# Editing a minibinder against the AbiEii toxin

A phenylalanine on one strand of the target sits among aromatic and methionine side chains of a 77-residue minibinder. The target is the nucleotidyl transferase AbiEii toxin of a type IV toxin-antitoxin system from Pseudonocardiaceae. Every structure and change in binding here is predicted, not measured.

Target sequence: MVDHEVRRIGALDPRDQRTFEIKVAGPAALLVSKIVKIAERREQPHRLKPKDGLDVLRLLRAIDTAPLASSLARVAEDELPSTVVAGAVEDLRGLAGGPEELLPRLAAEAEMGFSDPDEIKMSVVVLVEDLLQEFDGLRRR

Starting binder: SESLYDAKLRLLAWLRDTEDRLEEGDPEAAYEVMSLRGFTFRVVSEDNVNVTANLPGEGPMTFRLSVEEARFFIATL

A model of the two together, with the target as the first chain:
Amino acid sequence: MVDHEVRRIGALDPRDQRTFEIKVAGPAALLVSKIVKIAERREQPHRLKPKDGLDVLRLLRAIDTAPLASSLARVAEDELPSTVVAGAVEDLRGLAGGPEELLPRLAAEAEMGFSDPDEIKMSVVVLVEDLLQEFDGLRRR
Amino acid sequence: SESLYDAKLRLLAWLRDTEDRLEEGDPEAAYEVMSLRGFTFRVVSEDNVNVTANLPGEGPMTFRLSVEEARFFIATL
Repeated sequence: MVDHEVRRIGALDPRDQRTFEIKVAGPAALLVSKIVKIAERREQPHRLKPKDGLDVLRLLRAIDTAPLASSLARVAEDELPSTVVAGAVEDLRGLAGGPEELLPRLAAEAEMGFSDPDEIKMSVVVLVEDLLQEFDGLRRR
Repeated sequence: SESLYDAKLRLLAWLRDTEDRLEEGDPEAAYEVMSLRGFTFRVVSEDNVNVTANLPGEGPMTFRLSVEEARFFIATL
């Protein structure tokens, strides 16, 4: 199971017809990227984007918890610096440690008018708790 | 000397700090470049990174990535 896709990207200069293959992040790498972004901006509220919180919730809903936790552990070993992944995991614990923490609040704000905000907040907390429990279980081995 | 792992960490931190500086209104941040393994990176605006590949035997090629794409590209170099 690979946590990336390969994509061809064209040159910025339209006169240059060359392309370059790049790896595009899979769900675990994308999750890490979103958490790093939110954590960096937590002291700068005007730069926080509720959509980033909703994107995290969508990732957590779209992917079964155990496979996502396994992919997260593998990304730390193969595709991202292990300290970046570890830092993102520790930030995630704080960002989603309760329904009034930053991550649940951002997701609920992004869904305002479409969903019950308390249900959104609890969904984030529960799914993160499940993910962290699975991830921590893999590390204890 | 600096390991590849440490160079990646430094470049990732630089990428984050540079985007932050641009958002805070520091236009000089857009002139800074960093290089790793034949690629030169420049954050040109929020969520836009120019990457220049210095390919052997060919002229340089520049392509544009989002910050998220650039972070993953750097991590997998």

That phenylalanine is target F20, touched by binder F39, M61, F63 and F73. Elsewhere, binder helix 1 forms salt bridges with target E40 and R47. Edits always refer to the binder, and each mutant is compared with the baseline, the best design so far.

## L11A/D20N

When L11A/D20N is introduced, the predicted complex is tighter. In helix 1, binder D20 has a salt bridge with target R47; the asparagine instead rests against R47 and hydrogen-bonds to both it and target E40. A neutral amide may suit this mix of charges, although its effect cannot be separated from L11A, which has no stable target contact before or after. Both edits enter the baseline.

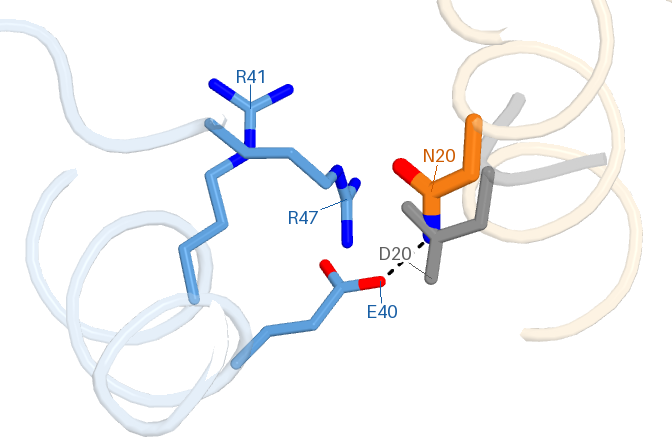
D20N with target E40, R41 and R47, showing the old side chain in gray, the new in orange and target residues in blue. Only one of the repeated predictions is pictured each time, with dashes for its possible hydrogen bonds; the text goes by what most predictions agree on, which may be fewer bonds.

## Y5L/E23V/E69L

The Y5L/E23V/E69L mutant's affinity is estimated to be far lower than the baseline's. Helix 1 loses the tyrosine's hydrogen bonds to target T83 and the glutamate's salt bridges to target R41 and R47. In helix 3, E69L trades a salt bridge with target R7 for contact with target V24. Nonpolar packing apparently cannot replace these polar pairings, and the edits are dropped.

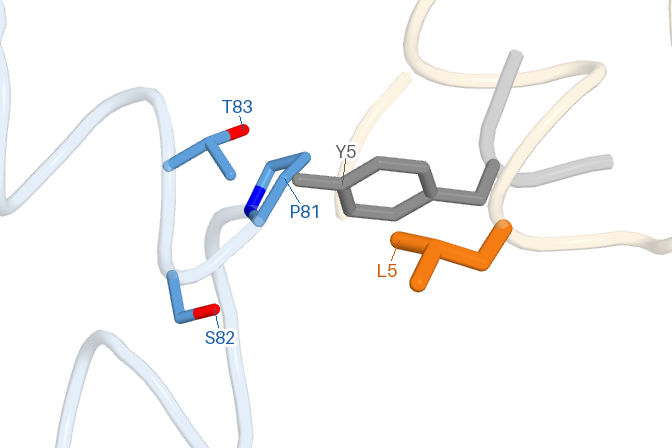
Y5L beside target P81, S82 and T83.

## L12R/L55E/E58L

If L12R/L55E/E58L is made, binding is likely to be poorer. L12R loosens helix 1 from target P81. Among the loop edits, L55E gives up packing against target R18 and F20, while E58L keeps a backbone hydrogen bond to R18 but loses the salt bridge. Any of these losses could contribute, and the baseline stands.

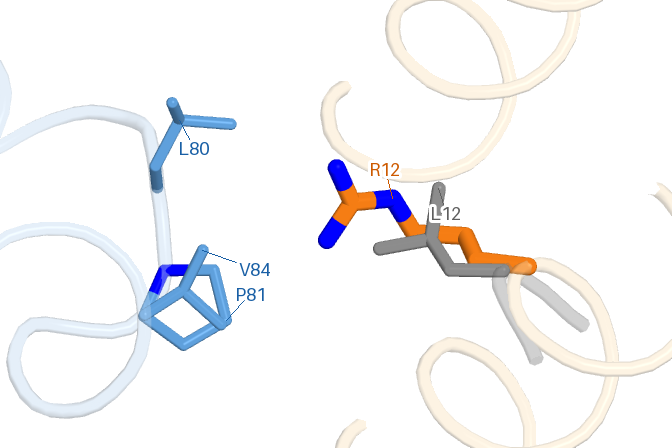
L12R near target L80, P81 and V84.

## A53V/E58L/F72V

The A53V/E58L/F72V mutant's computed affinity decreases sharply. Binder F72, in helix 3, nestles among target H4, K23, V24, A25, A29 and L80, whereas valine reaches only A25 and probably leaves the pocket underfilled. E58L again removes the salt bridge to target R18. Closer contact between A53V and target F20 does not rescue the mutant, which is set aside.

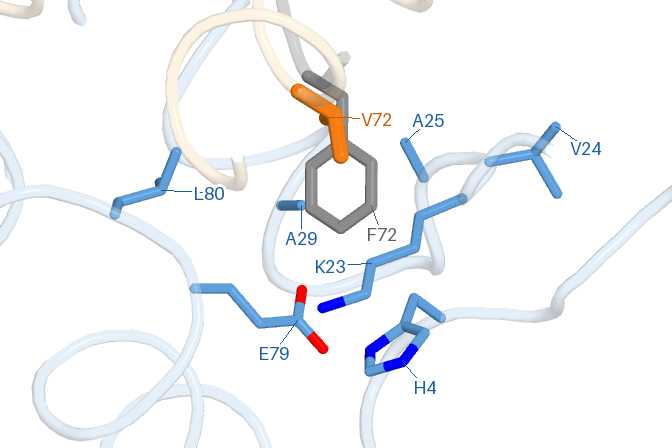
F72V among target H4, K23, V24, A25, A29, E79 and L80.

## E24L

For E24L, predicted binding shows no clear move in either direction. The helix 1 glutamate has a hydrogen bond to target H46 and a salt bridge to target R47, while leucine makes no lasting contact. Those bonds seem to add little, perhaps because water competes for them. The baseline keeps E24.

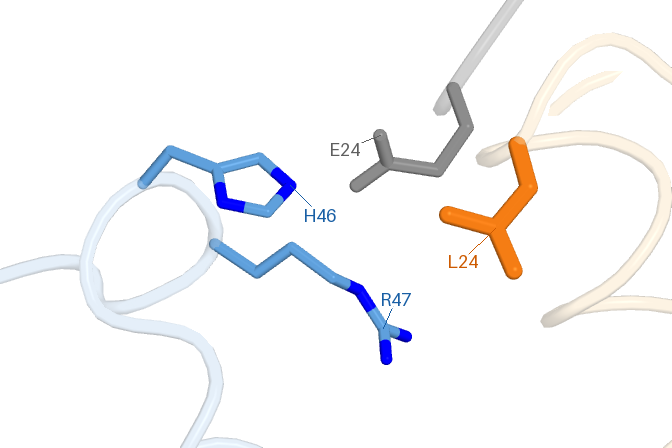
E24L beside target H46 and R47.

## L9A/E68L

For the L9A/E68L mutant, binding is expected to deteriorate. Alanine in helix 1 no longer reaches target P81, and binder Y5 loses its hydrogen bond to the backbone of target T83. E68L adds helix 3 packing against target L30, apparently without making up the loss. Neither edit is kept.

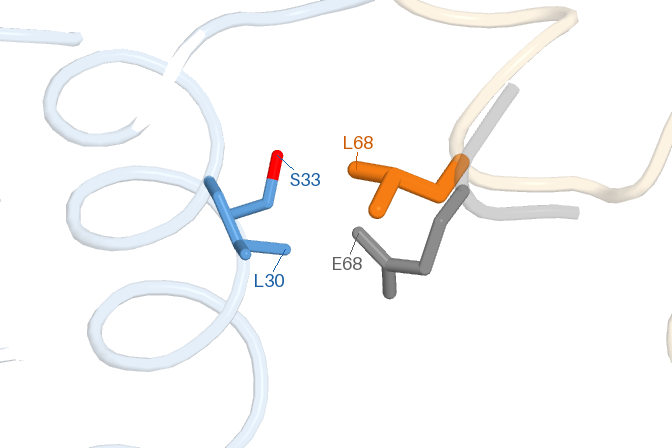
E68L near target L30 and S33.

## E24F/M61E/R64M

When E24F/M61E/R64M is introduced, the modelled complex is much weaker. The mutant cannot be placed reliably, so its contacts are unknown. In the baseline's strand 4, M61 lies against target G10, A11, R18, T19 and F20, and binder R64 against target L12. Burying a charge at position 61 is a plausible but unproven cause. The baseline stays.

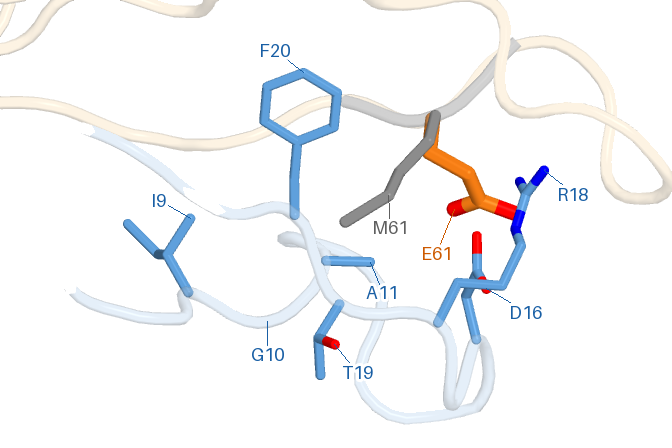
M61E, laid onto the earlier design's pose, with target G10, A11, R18, T19 and F20.

## R71W

The R71W mutant's affinity is estimated to be higher than the baseline's. The helix 3 arginine offers a hydrogen bond to target S33; tryptophan instead packs against target S33, L80 and V84. Its broad ring probably covers this largely nonpolar patch better. The gain belongs to this lone edit, which joins the baseline.

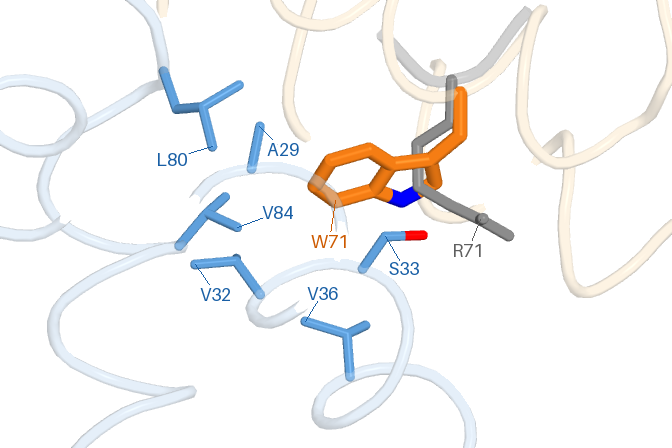
R71W with target A29, V32, S33, V36, L80 and V84.

## E19R/E24D/G59P

If E19R/E24D/G59P is made, binding is predicted to be better. The contacts do not readily explain this. In helix 1, E24D preserves a salt bridge to target R47, while E19R puts a like charge near target R41. G59P retains a backbone hydrogen bond to target R18 and may stiffen its loop. Binder A53 gains contact with target F20 as binder L55 loses it. All three edits are carried forward.

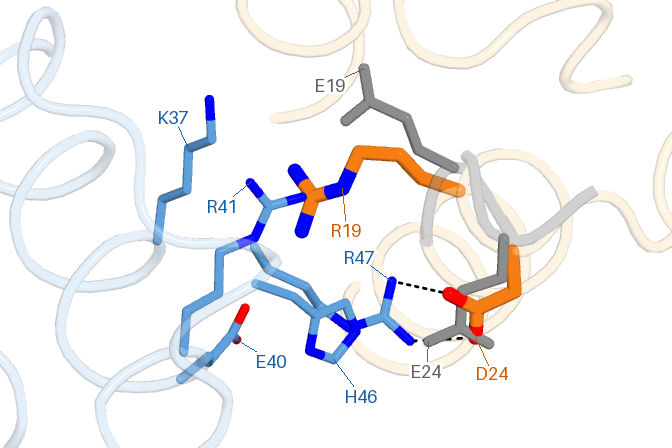
E24D and E19R with target K37, E40, R41, H46 and R47.

## L12I/D24H/M61I

The L12I/D24H/M61I mutant's predicted affinity falls steeply. At binder position 61, isoleucine keeps target A11 and R18 but loses G10, T19 and F20, suggesting that a branched chain cannot follow this surface as methionine does. D24H drops its salt bridge to target R47, and binder R16 loses its own to target E40. Binder position 12 remains peripheral. Nothing is kept.

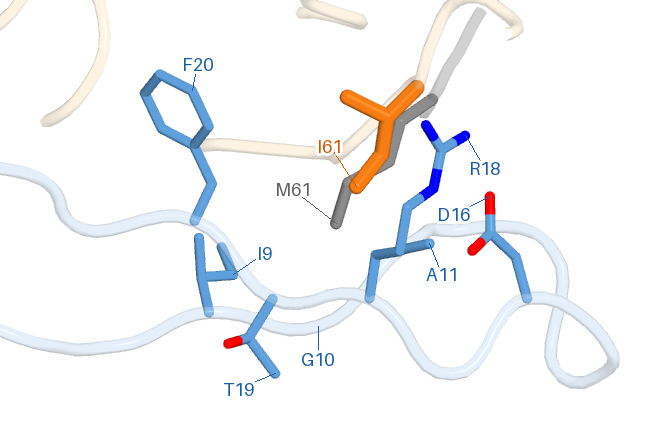
M61I with target G10, A11, R18, T19 and F20.

## L12N/F39Q/F73M

For L12N/F39Q/F73M, the direction of predicted binding is downward. F39Q in strand 2 and F73M in helix 3 both leave only glancing contact with target F20, and F73M also loses target I22. L12N removes a marginal contact with target V84. Thinning the aromatic cluster is a likely cause, and the baseline holds.

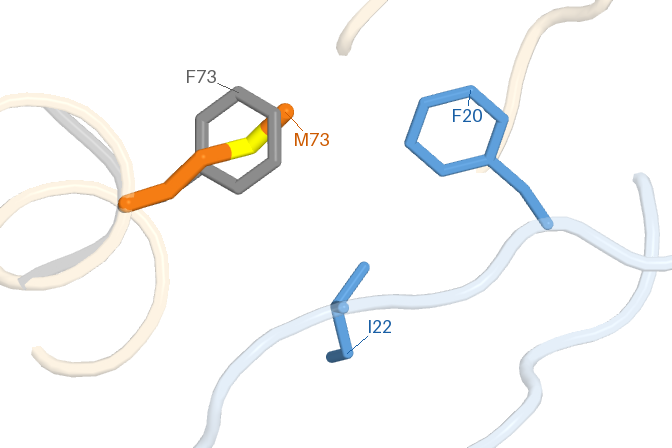
F73M beside target F20 and I22.

## Y5R/F63S

For the Y5R/F63S mutant, modelled binding deteriorates. Arginine keeps none of the tyrosine's hold on target P81 and T83. In strand 4, serine still touches target F20 and adds a hydrogen bond to the backbone of target G10, but loses target I9 and I22. Either missing ring could account for the decline, and both stay in the baseline.

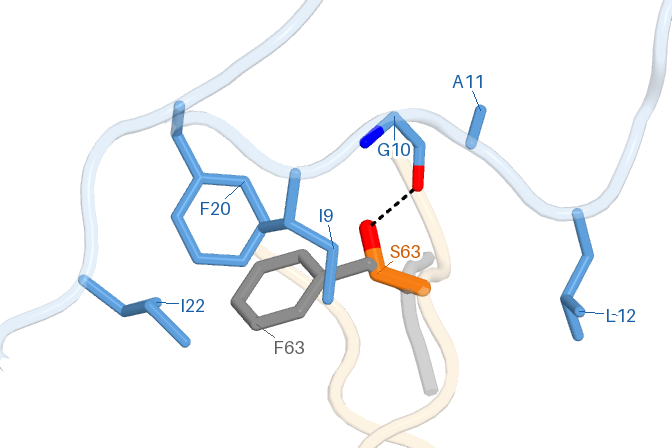
F63S with target I9, G10, F20 and I22.

## L9A/F73L

When L9A/F73L is introduced, the computed complex is weaker. Alanine again loses target P81, and leucine at binder position 73 has no stable contact with target F20 or I22. Both replacements are nonpolar, so size and shape probably matter as well as hydrophobicity. The edits are discarded.

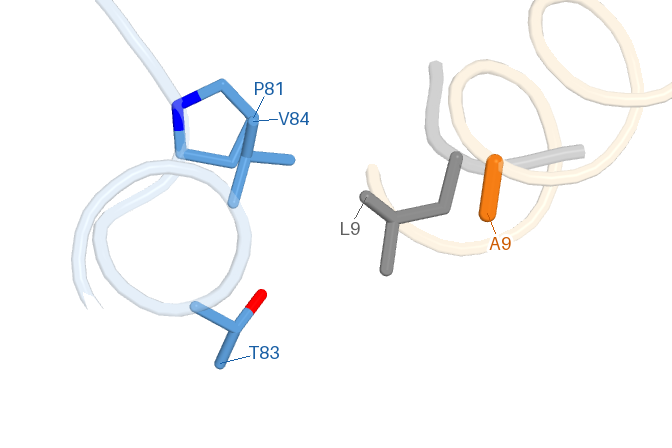
L9A near target P81, T83 and V84.

## E23Y/W71L

The E23Y/W71L mutant's affinity is estimated to be far below the baseline's. Tyrosine leans on target R47 but cannot reproduce the glutamate's salt bridges to target R41 and R47. Leucine touches target S33 without reaching L80 or V84. Charge pairing and nonpolar cover disappear together, so their costs cannot be separated. The baseline is unchanged.

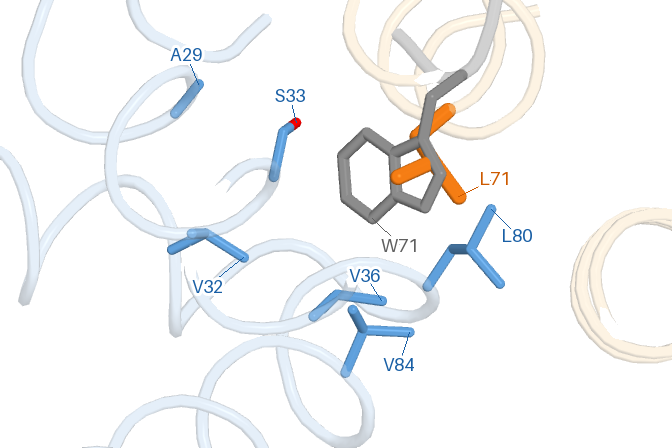
W71L with target S33, L80 and V84.

## W71R

If W71R is made, binding is expected to be much poorer. The restored arginine only grazes target S33 and V36, giving up the ring's packing against target L80 and V84. This single reversal supports the earlier reading of the patch, and W71 stays.

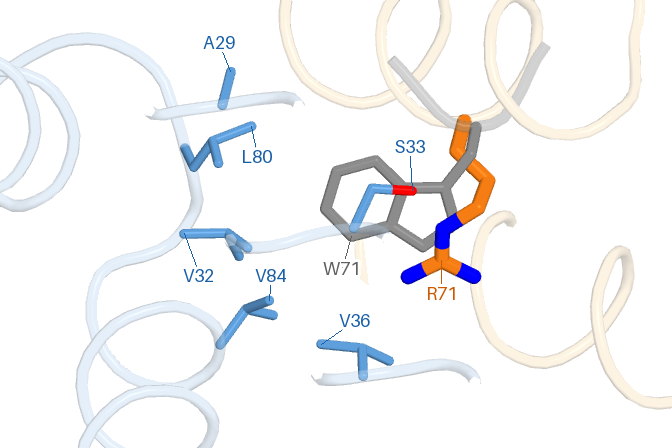
W71R with target S33, V36, L80 and V84.

## L55R/W71R

The L55R/W71R mutant's modelled affinity decreases greatly. The loop arginine lies against target F20, and binder R71 hydrogen-bonds to target S33. Neither contact appears to replace the tryptophan's packing, and binder E68 also loses its salt bridge to target K34. Both edits are dropped.

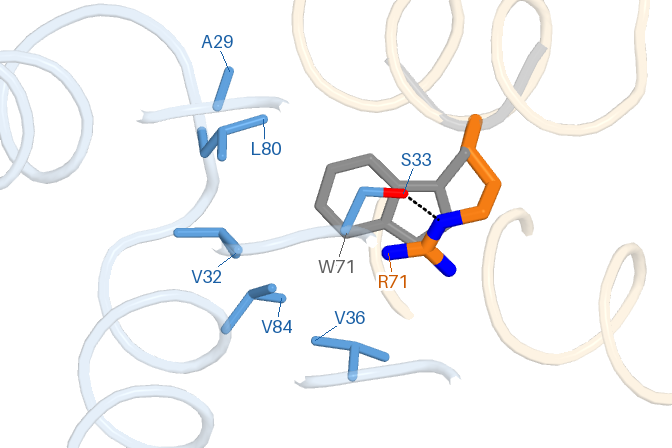
W71R near target A29, V32, S33, V36, L80 and V84.

## E23K/L55I/F72M

For E23K/L55I/F72M, predicted binding moves strongly downward. E23K loses the salt bridges to target R41 and R47, while L55I stays at the margin. F72M keeps target V24 and A25, adding a backbone hydrogen bond to the latter, but vacates the rest of the pocket. The binder also shifts on the target, which blurs individual effects. The baseline stands.

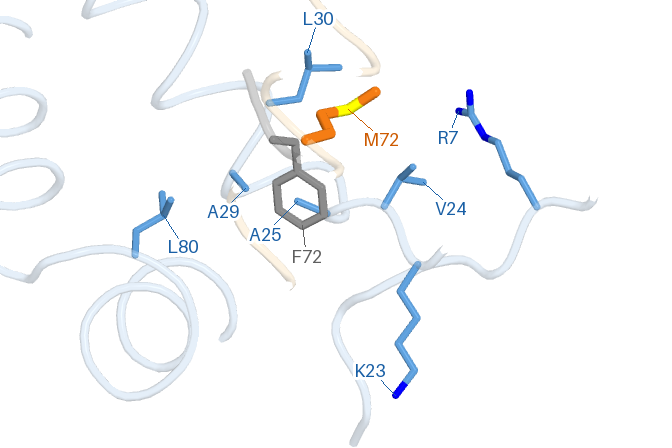
F72M among target K23, V24, A25, A29 and L80.

## E23K/D24Q/A53F

For the E23K/D24Q/A53F mutant, binding is predicted to deteriorate severely. Helix 1 loses its acidic partners for target R41 and R47, and the lysine sits near R47, where repulsion is likely. In strand 3, A53F contacts target F20 as alanine already does. None of the edits is kept.

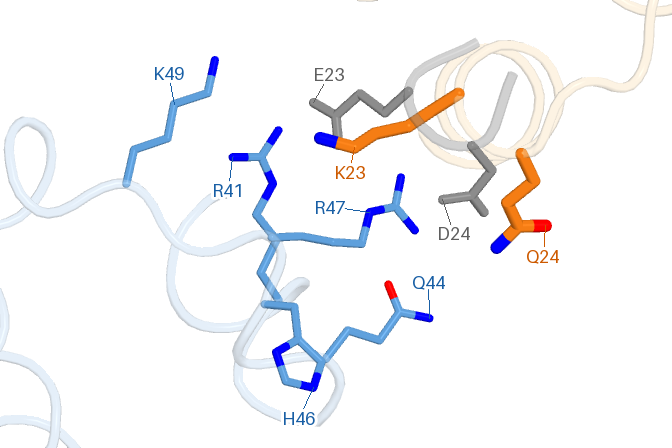
E23K and D24Q with target R41, Q44, H46, R47 and K49.

## L11A/E19R/D20N/E24D/G59P/R71W

The best design overall carries these six edits. It is predicted to bind far better than the start, with a confidently modelled interface.

Final binder: SESLYDAKLRALAWLRDTRNRLEDGDPEAAYEVMSLRGFTFRVVSEDNVNVTANLPGEPPMTFRLSVEEAWFFIATL

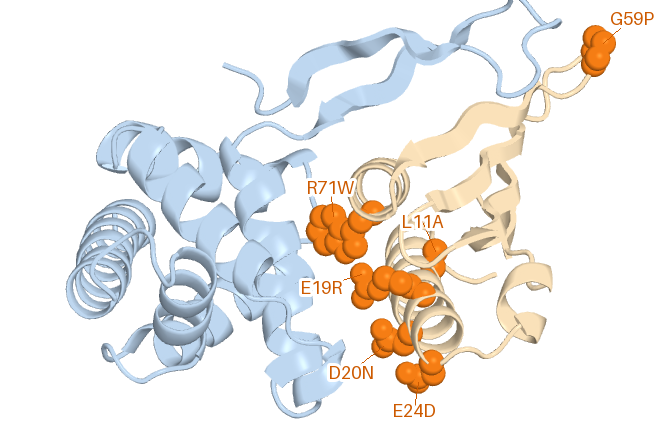
The whole final complex, with the target in pale blue, the binder in pale orange and side chains that differ from the start as orange spheres.

## What this target wants from a binder

The predictions favor large aromatic side chains over the target's nonpolar patches. The clearest case is binder W71 against target S33, L80 and V84, where single edits show tryptophan outperforming arginine. Combined edits also point to binder F72 in the pocket around target A25, and to binder F39, F63, F73 and a flexible M61 around target F20.

Along helix 1, the predictions favor Y5 and L9 by target P81, with the tyrosine hydrogen-bonding to target T83, and an acid at position 23 facing target R41 and R47. Binder N20 and P59 accompany gains without being tested alone, and position 24 tolerates leucine despite losing its salt bridge.

The changes they disfavor are replacing the interface rings with smaller or polar side chains, putting a branched or charged residue at position 61, and removing or reversing the charge at position 23.